Edits to a nanobody against a Variovorax antibiotic biosynthesis monooxygenase

The target is an antibiotic biosynthesis monooxygenase from Variovorax, or possibly one domain of it: MIAVLGHIEVDPRAAERLRQLGMVLECATRAEPGCRHYAIGFDAQVAGRAWLSELWDDDGALQAHFETPHMKEFRACLAALPGLAVDATRYRVEAGEVLVRRGHRT

The starting nanobody, numbered sequentially along its chain, is: EVQLVESGGGLVQPGGSLRLSCTASGMIDYGSAMGWYRQAPGNQRELAATIASDGITIYADSVKGRFTISRDKNTVYLQMNSLKPEDTAVYYCHLRVVGLFWPLYDYWGQGTQVTVSS

Folding the sequences together gives this model.
Amino acid sequence: MIAVLGHIEVDPRAAERLRQLGMVLECATRAEPGCRHYAIGFDAQVAGRAWLSELWDDDGALQAHFETPHMKEFRACLAALPGLAVDATRYRVEAGEVLVRRGHRT
Amino acid sequence: EVQLVESGGGLVQPGGSLRLSCTASGMIDYGSAMGWYRQAPGNQRELAATIASDGITIYADSVKGRFTISRDKNTVYLQMNSLKPEDTAVYYCHLRVVGLFWPLYDYWGQGTQVTVSS
């Protein structure tokens, strides 16, 4: 399994556009083969900071994700945003264990 | 190697106009934006205008309605109208590329002086 953790930062005046771009990207990415988890969360205190939380079956699934039309479009729109910074780290994970599960369905 | 070649700066009277141009050499494909940043003496470099490869534009509030950015492939233009003394700065061409696996590449021109003086 491959985990990706990181963040995207933009100037606060571009935060709403980042949010809108992120919503479109989340929807398309969650439908990809080998996507186990994909979320873009926004920092509660820092406008223009978005957190990346991703889990993929393997490196092949993650590589295919970067080559999708929706990722190409996201990068094209993102490049114009002022103050853009991206930090992301890939983690090779052999296994995961559920610490707690709270819900009616699994 | 990516290189940026700027032109079009100079001295103008208040209310005057200038047109800046910048050409990027090299392979610039999808996921890029070109634009202009400016730096007045004693200040930090700030955005003036940027345009993505899909034509979406962003302007600083201080230049909206007076500056127009446009792009033809790898050449970006900044039409600066109704110039004010506070527009006096060095204007830097900027290219941002978002690579396939998220590396950001920033390229800067040498800067061109714009002076608005009565």

All structures and binding outcomes here are computed estimates, and none has been measured.

The first variant puts valine in place of Gly31 in the binder's CDR1, and is predicted to be a worse binder than the starting design, which remains the baseline. The glycine lies at the margin of the target helix bearing Arg75, Ala76 and Ala79. With valine, the complex cannot be placed reliably. A branched side chain may crowd the helix or restrict the loop.

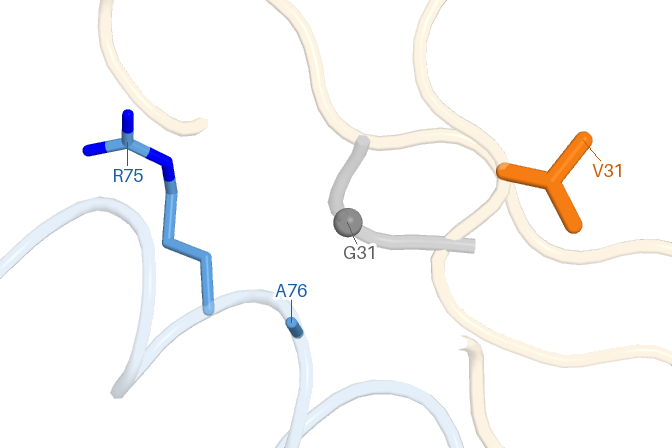
Valine in place of Gly31, laid onto the earlier pose near Arg75 and Ala76, with the old side chain gray, the new one orange and target residues blue. Only one of the repeated predictions is pictured each time, with dashes for its possible hydrogen bonds; the text follows the consensus of the predictions, so the two can differ.

The model suggests that proline in place of Ala33 in CDR1, with threonine in place of Val98 in CDR3, leaves affinity lower than before. In the baseline, Ala33 rests against the target's Ala79 and Ala80, and Val98 against its Arg75 and Ala79. The variant has no dependable pose. Proline constrains the backbone and threonine brings a hydroxyl to a largely nonpolar contact, so either could be responsible.

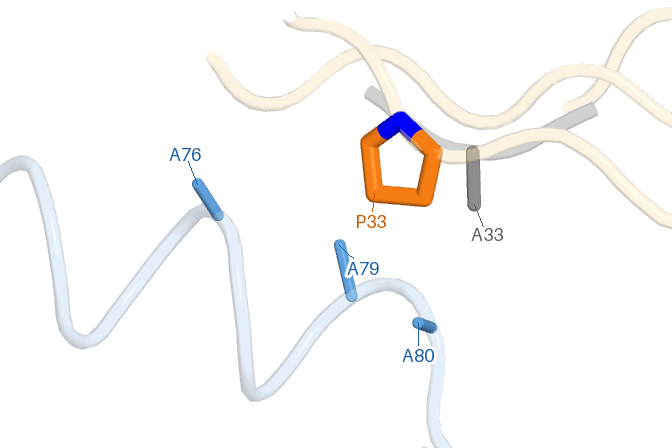
Proline in place of Ala33, beside the target's Ala76, Ala79 and Ala80.

With glutamate in place of Pro103 in CDR3, the predicted binding outlook is positive, and this variant becomes the baseline. Neither residue makes lasting contact with the target. Nearby, the binder's Leu100 reaches the target's Glu67, while its Arg96 loses the target's Leu84 and its Trp102 loses the target's Phe66. Removing proline may let the loop settle differently, but these contacts do not clearly explain the gain.

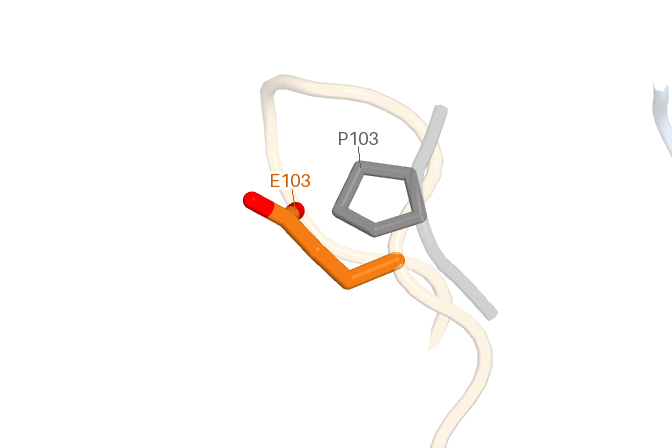
Glutamate in place of Pro103, with no target residue close enough to be drawn.

Predicted affinity with asparagine in place of Ile56 in CDR2 turns out about the same, and the baseline stands. Both side chains lie against the target's Arg17. Since a polar amide serves as well as a hydrocarbon, this contact seems to depend little on hydrophobicity.

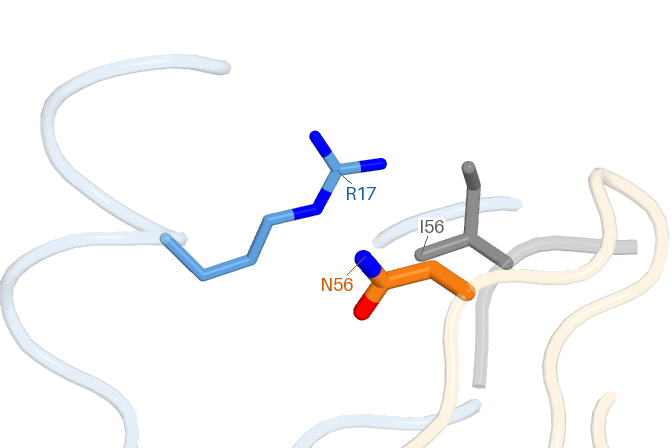
Asparagine in place of Ile56, beside the target's Arg17.

With valine in place of Ser53, also in CDR2, the binder is expected to be roughly level with the baseline in affinity, and the edit is not kept. Serine only grazes the target's Ala76, whereas valine sits against it. The added nonpolar contact is apparently too small to matter.

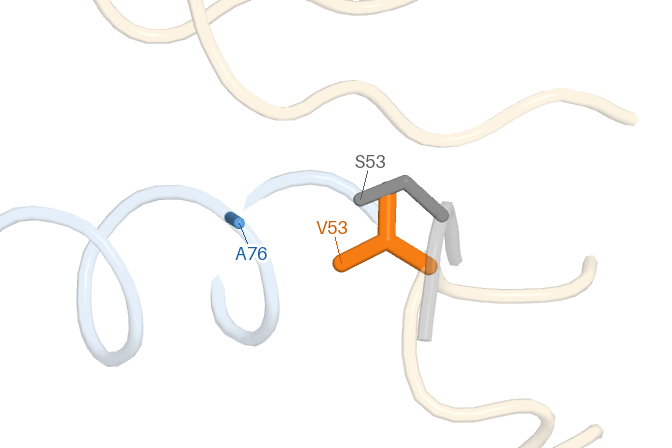
Valine in place of Ser53, beside the target's Ala76.

Tyrosine in place of Gly99 in CDR3 probably makes a worse binder, according to the prediction, and is dropped. Like the glycine, it merely brushes the target's Arg75, so the ring adds no useful contact. Meanwhile the binder's framework residue Leu47 loses the target's Pro82. The loop may need the backbone freedom of glycine to seat the nanobody well.

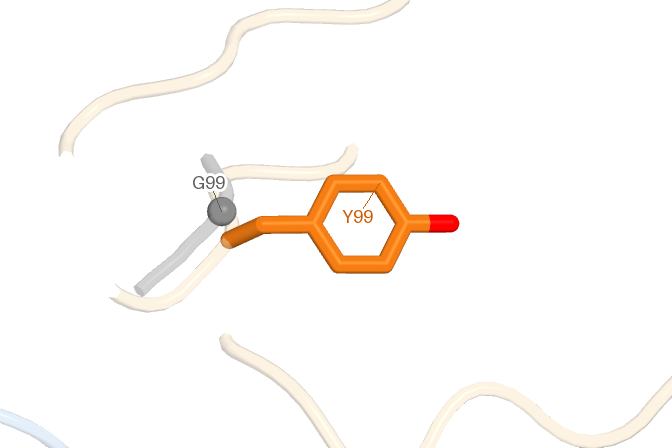
Tyrosine in place of Gly99, with no target residue close enough to be drawn.

The model suggests that asparagine in place of Phe101, with glutamine in place of Trp102, leaves affinity far lower than before, so the baseline is unchanged. In CDR3, Phe101 meets the target's Gln63 and Phe66, while Trp102 occupies a pocket formed by its Met71, Phe74, Arg75, Leu78 and Val86. The variant cannot be positioned with confidence. Small amides are probably poor substitutes for aromatic rings on such a nonpolar surface, though the two edits cannot be judged separately.

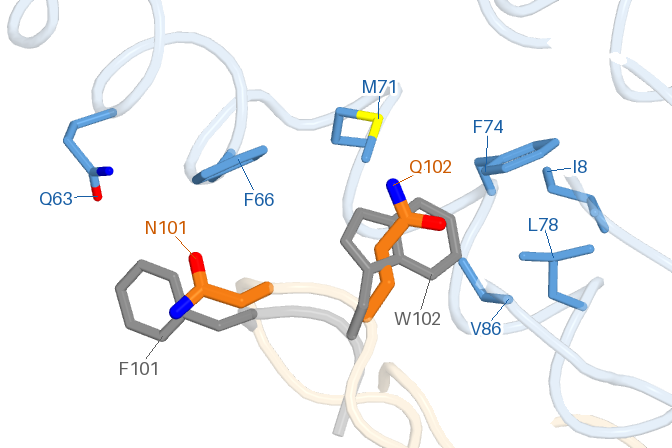
Asparagine in place of Phe101 and glutamine in place of Trp102, near the target's Gln63, Phe66, Met71, Phe74, Leu78 and Val86.

For proline in place of Leu100 in CDR3, the computed outlook for binding is negative, and the leucine stays. Leucine lies against the target's Phe66 and Glu67, whereas proline only skims its Phe66 and Arg75. The binder's Leu47 again parts from the target's Pro82. Proline's short reach and rigid backbone plausibly disturb the fit of the loop.

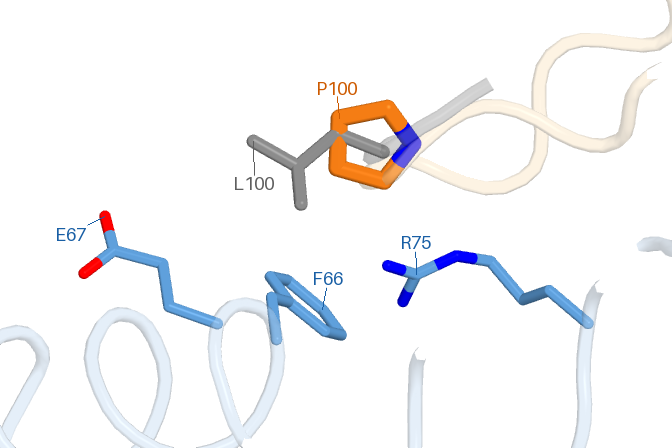
Proline in place of Leu100, near the target's Phe66, Glu67 and Arg75.

Modelled affinity with threonine in place of Ser32 in CDR1 and valine in place of Ile51 in CDR2 comes out lower, and neither edit is kept. Before and after, position 32 is only marginally in contact with the target's Ala76 and Ala79, as is position 51 with its Ala80. The binder's Leu47 loses the target's Pro82, which hints at a shifted pose, but the edited residues' own contacts offer no explanation.

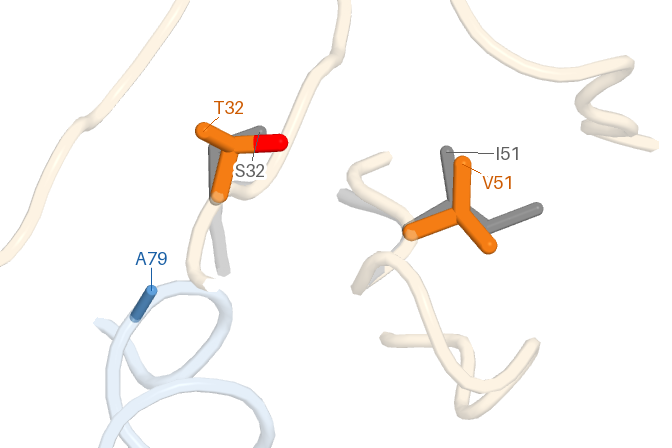
Threonine in place of Ser32 and valine in place of Ile51, with the target's Ala79.

With tyrosine in place of Trp102, the binder is expected to gain affinity over the baseline, and the edit is carried forward. Tyrosine retains the tryptophan's contacts with the target's Met71, Phe74, Arg75, Leu78 and Val86, and also meets its Phe66. Elsewhere, the binder's Ile56 loses the target's Arg17. The smaller ring may fit the pocket more comfortably while still covering its nonpolar walls.

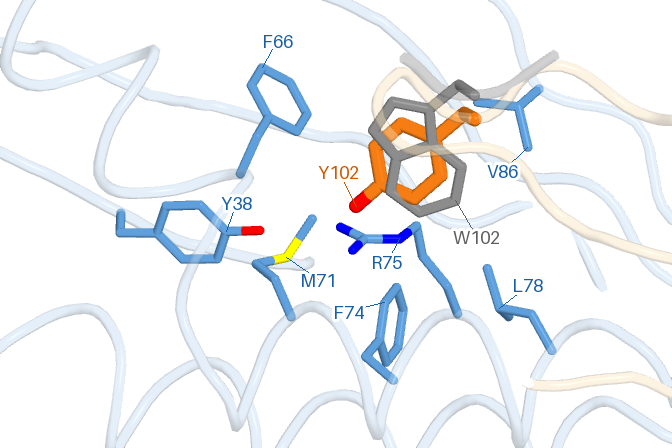
Tyrosine in place of Trp102, among the target's Tyr38, Phe66, Met71, Phe74, Arg75, Leu78 and Val86.

Aspartate in place of Tyr30 in CDR1, together with glutamine in place of Leu100 in CDR3, gives what is predicted to be a far better binder, and both edits enter the baseline. Position 30 has no persistent target contact in either form. Glutamine keeps the leucine's contact with the target's Phe66, but gives up the contact with its Glu67 and a backbone hydrogen bond to its Arg75. These changes do not account for so large a gain, and neither edit can be credited alone.

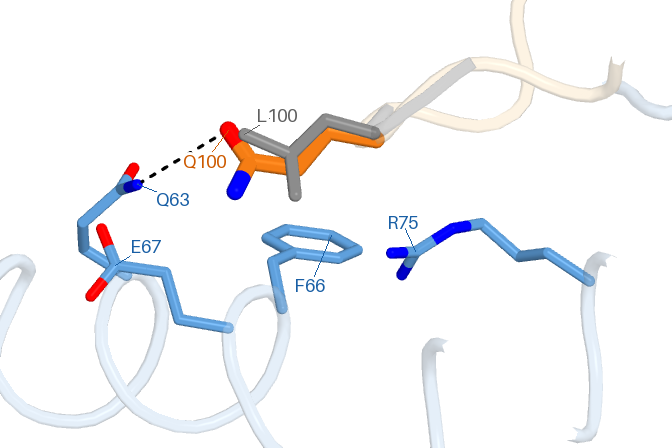
Glutamine in place of Leu100, near the target's Gln63, Phe66, Glu67 and Arg75.

The model suggests that glycine in place of Ile56 leaves affinity about where it was, and the isoleucine is retained. In the current baseline Ile56 again touches the target's Arg17, a contact that glycine gives up. The binder's Val98 also loses the target's Leu78, but its Gln100 gains the target's Arg75, and its Asp54 no longer lies near the like charge of the target's Glu73. These shifts may offset one another. As with asparagine, the isoleucine side chain appears dispensable.

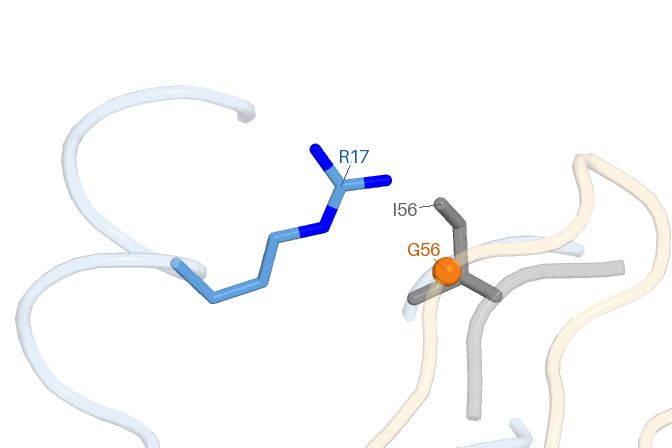
Glycine in place of Ile56, beside the target's Arg17.

For serine in place of Gly99, the predicted binding outlook is strongly negative, and the glycine stays. The backbone at this position now makes a hydrogen bond to the target's Arg75, and serine preserves it. However, the binder's Val98 loses the target's Leu78, and its Tyr102 loses the target's Arg75. Since small serine and large tyrosine both fare worse here, the loop probably adopts a shape that suits glycine best.

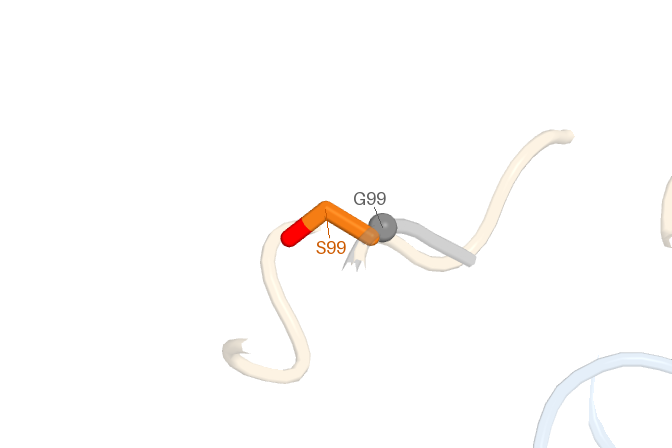
Serine in place of Gly99, with no target residue close enough to be drawn.

Computed affinity with phenylalanine in place of Arg96 in CDR3 turns out far lower, and the edit is discarded. Both residues lie against the target's Ala79 and Leu84, but other contacts give way. The binder's Thr50 leaves the target's Ala80, its Val98 leaves the target's Leu78, and its Asp54 loses a salt bridge to the target's Arg17. A rigid ring may hold the surfaces apart where a flexible arginine can adapt.

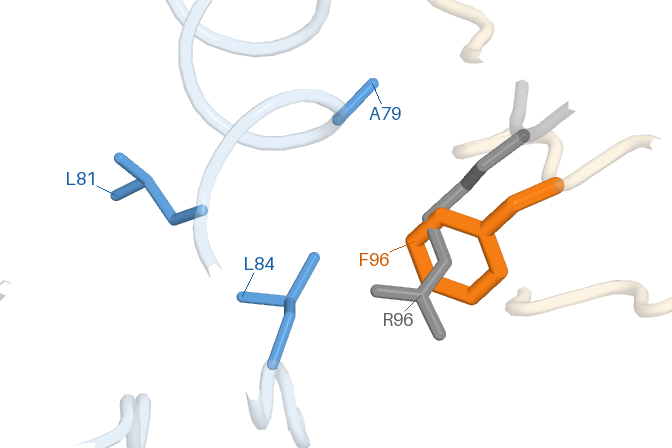
Phenylalanine in place of Arg96, near the target's Ala79, Leu81 and Leu84.

With proline in place of Tyr102, the binder is expected to lose much affinity relative to the baseline, which is kept. The tyrosine spans the target's pocket from Phe66 to Val86, while the proline variant yields no trustworthy pose. Proline is probably too short to fill this space, and may also bend the loop.

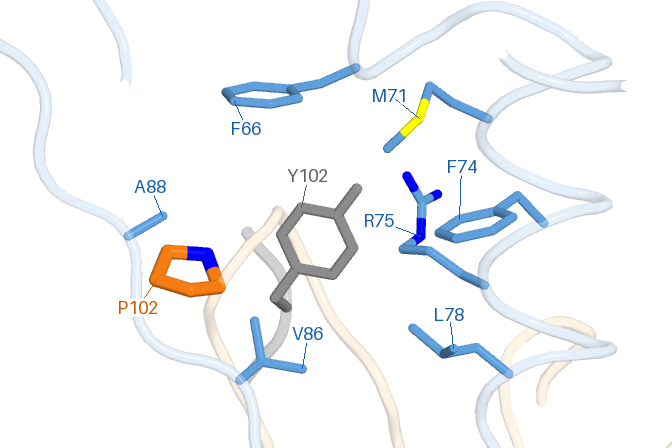
Proline in place of Tyr102, near the target's Phe66, Met71, Phe74, Arg75, Leu78, Val86 and Ala88.

Arginine in place of Tyr102 is predicted to make a far worse binder, and is not adopted. It forms a salt bridge with the target's Glu54, but of the tyrosine's partners keeps only Met71. The backbone hydrogen bond to the target's Arg75 moves from the binder's Gly99 to its Val98. The binder's Val98 also loses the target's Leu78, and its Asp54 loses the bridge to the target's Arg17. A new ion pair seems poor compensation for removing an aromatic ring from a nonpolar pocket.

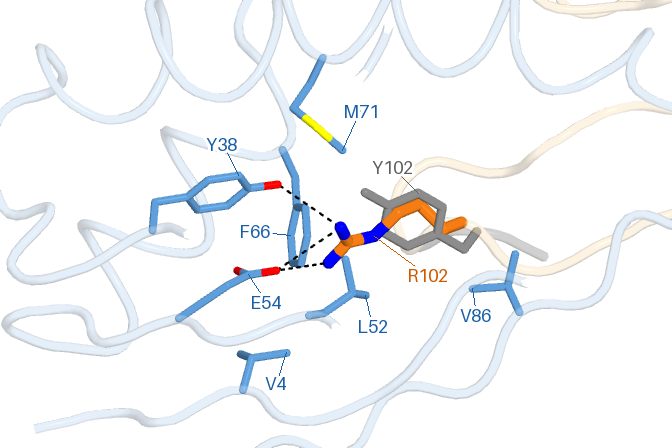
Arginine in place of Tyr102, near the target's Tyr38, Leu52, Glu54, Phe66, Met71 and Val86.

The best design overall carries Asp30, Gln100, Tyr102 and Glu103. It has a confidently modelled interface and is predicted to bind far better than the starting nanobody.

Its sequence is: EVQLVESGGGLVQPGGSLRLSCTASGMIDDGSAMGWYRQAPGNQRELAATIASDGITIYADSVKGRFTISRDKNTVYLQMNSLKPEDTAVYYCHLRVVGQFYELYDYWGQGTQVTVSS

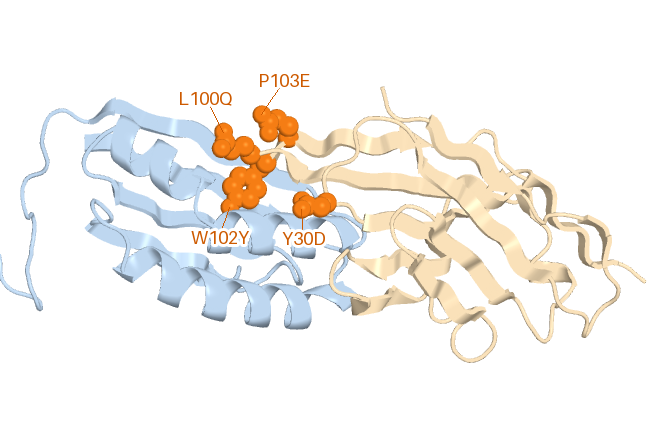
The final complex, with the target pale blue, the binder pale orange and the side chains that differ from the start shown as orange spheres.

The predictions favor an interface carried mainly by CDR3. Binder position 102 calls for an aromatic ring, preferably tyrosine, in the target's pocket of Phe66, Met71, Phe74, Arg75, Leu78 and Val86. Gln100 and Phe101 adjoin it at the target's Phe66. Glycine is preferred at binder position 99, and flexible arginine over phenylalanine at 96. Glu103 is favored, as is Asp30 when paired with Gln100, although neither acidic residue has a lasting target contact.

Along the target's Ala76 to Ala80, the predictions favor leaving the binder's compact Gly31, Ala33 and Val98 as they are, though the last two were only changed together. The framework's Leu47 against the target's Pro82 accompanies the favored pose, while binder positions 53 and 56 tolerate the substitutions tried. The changes to avoid are a side chain at 99, proline at 100 or 102, and trading the aromatic rings at the loop tip for amides or, at 102, for a positive charge.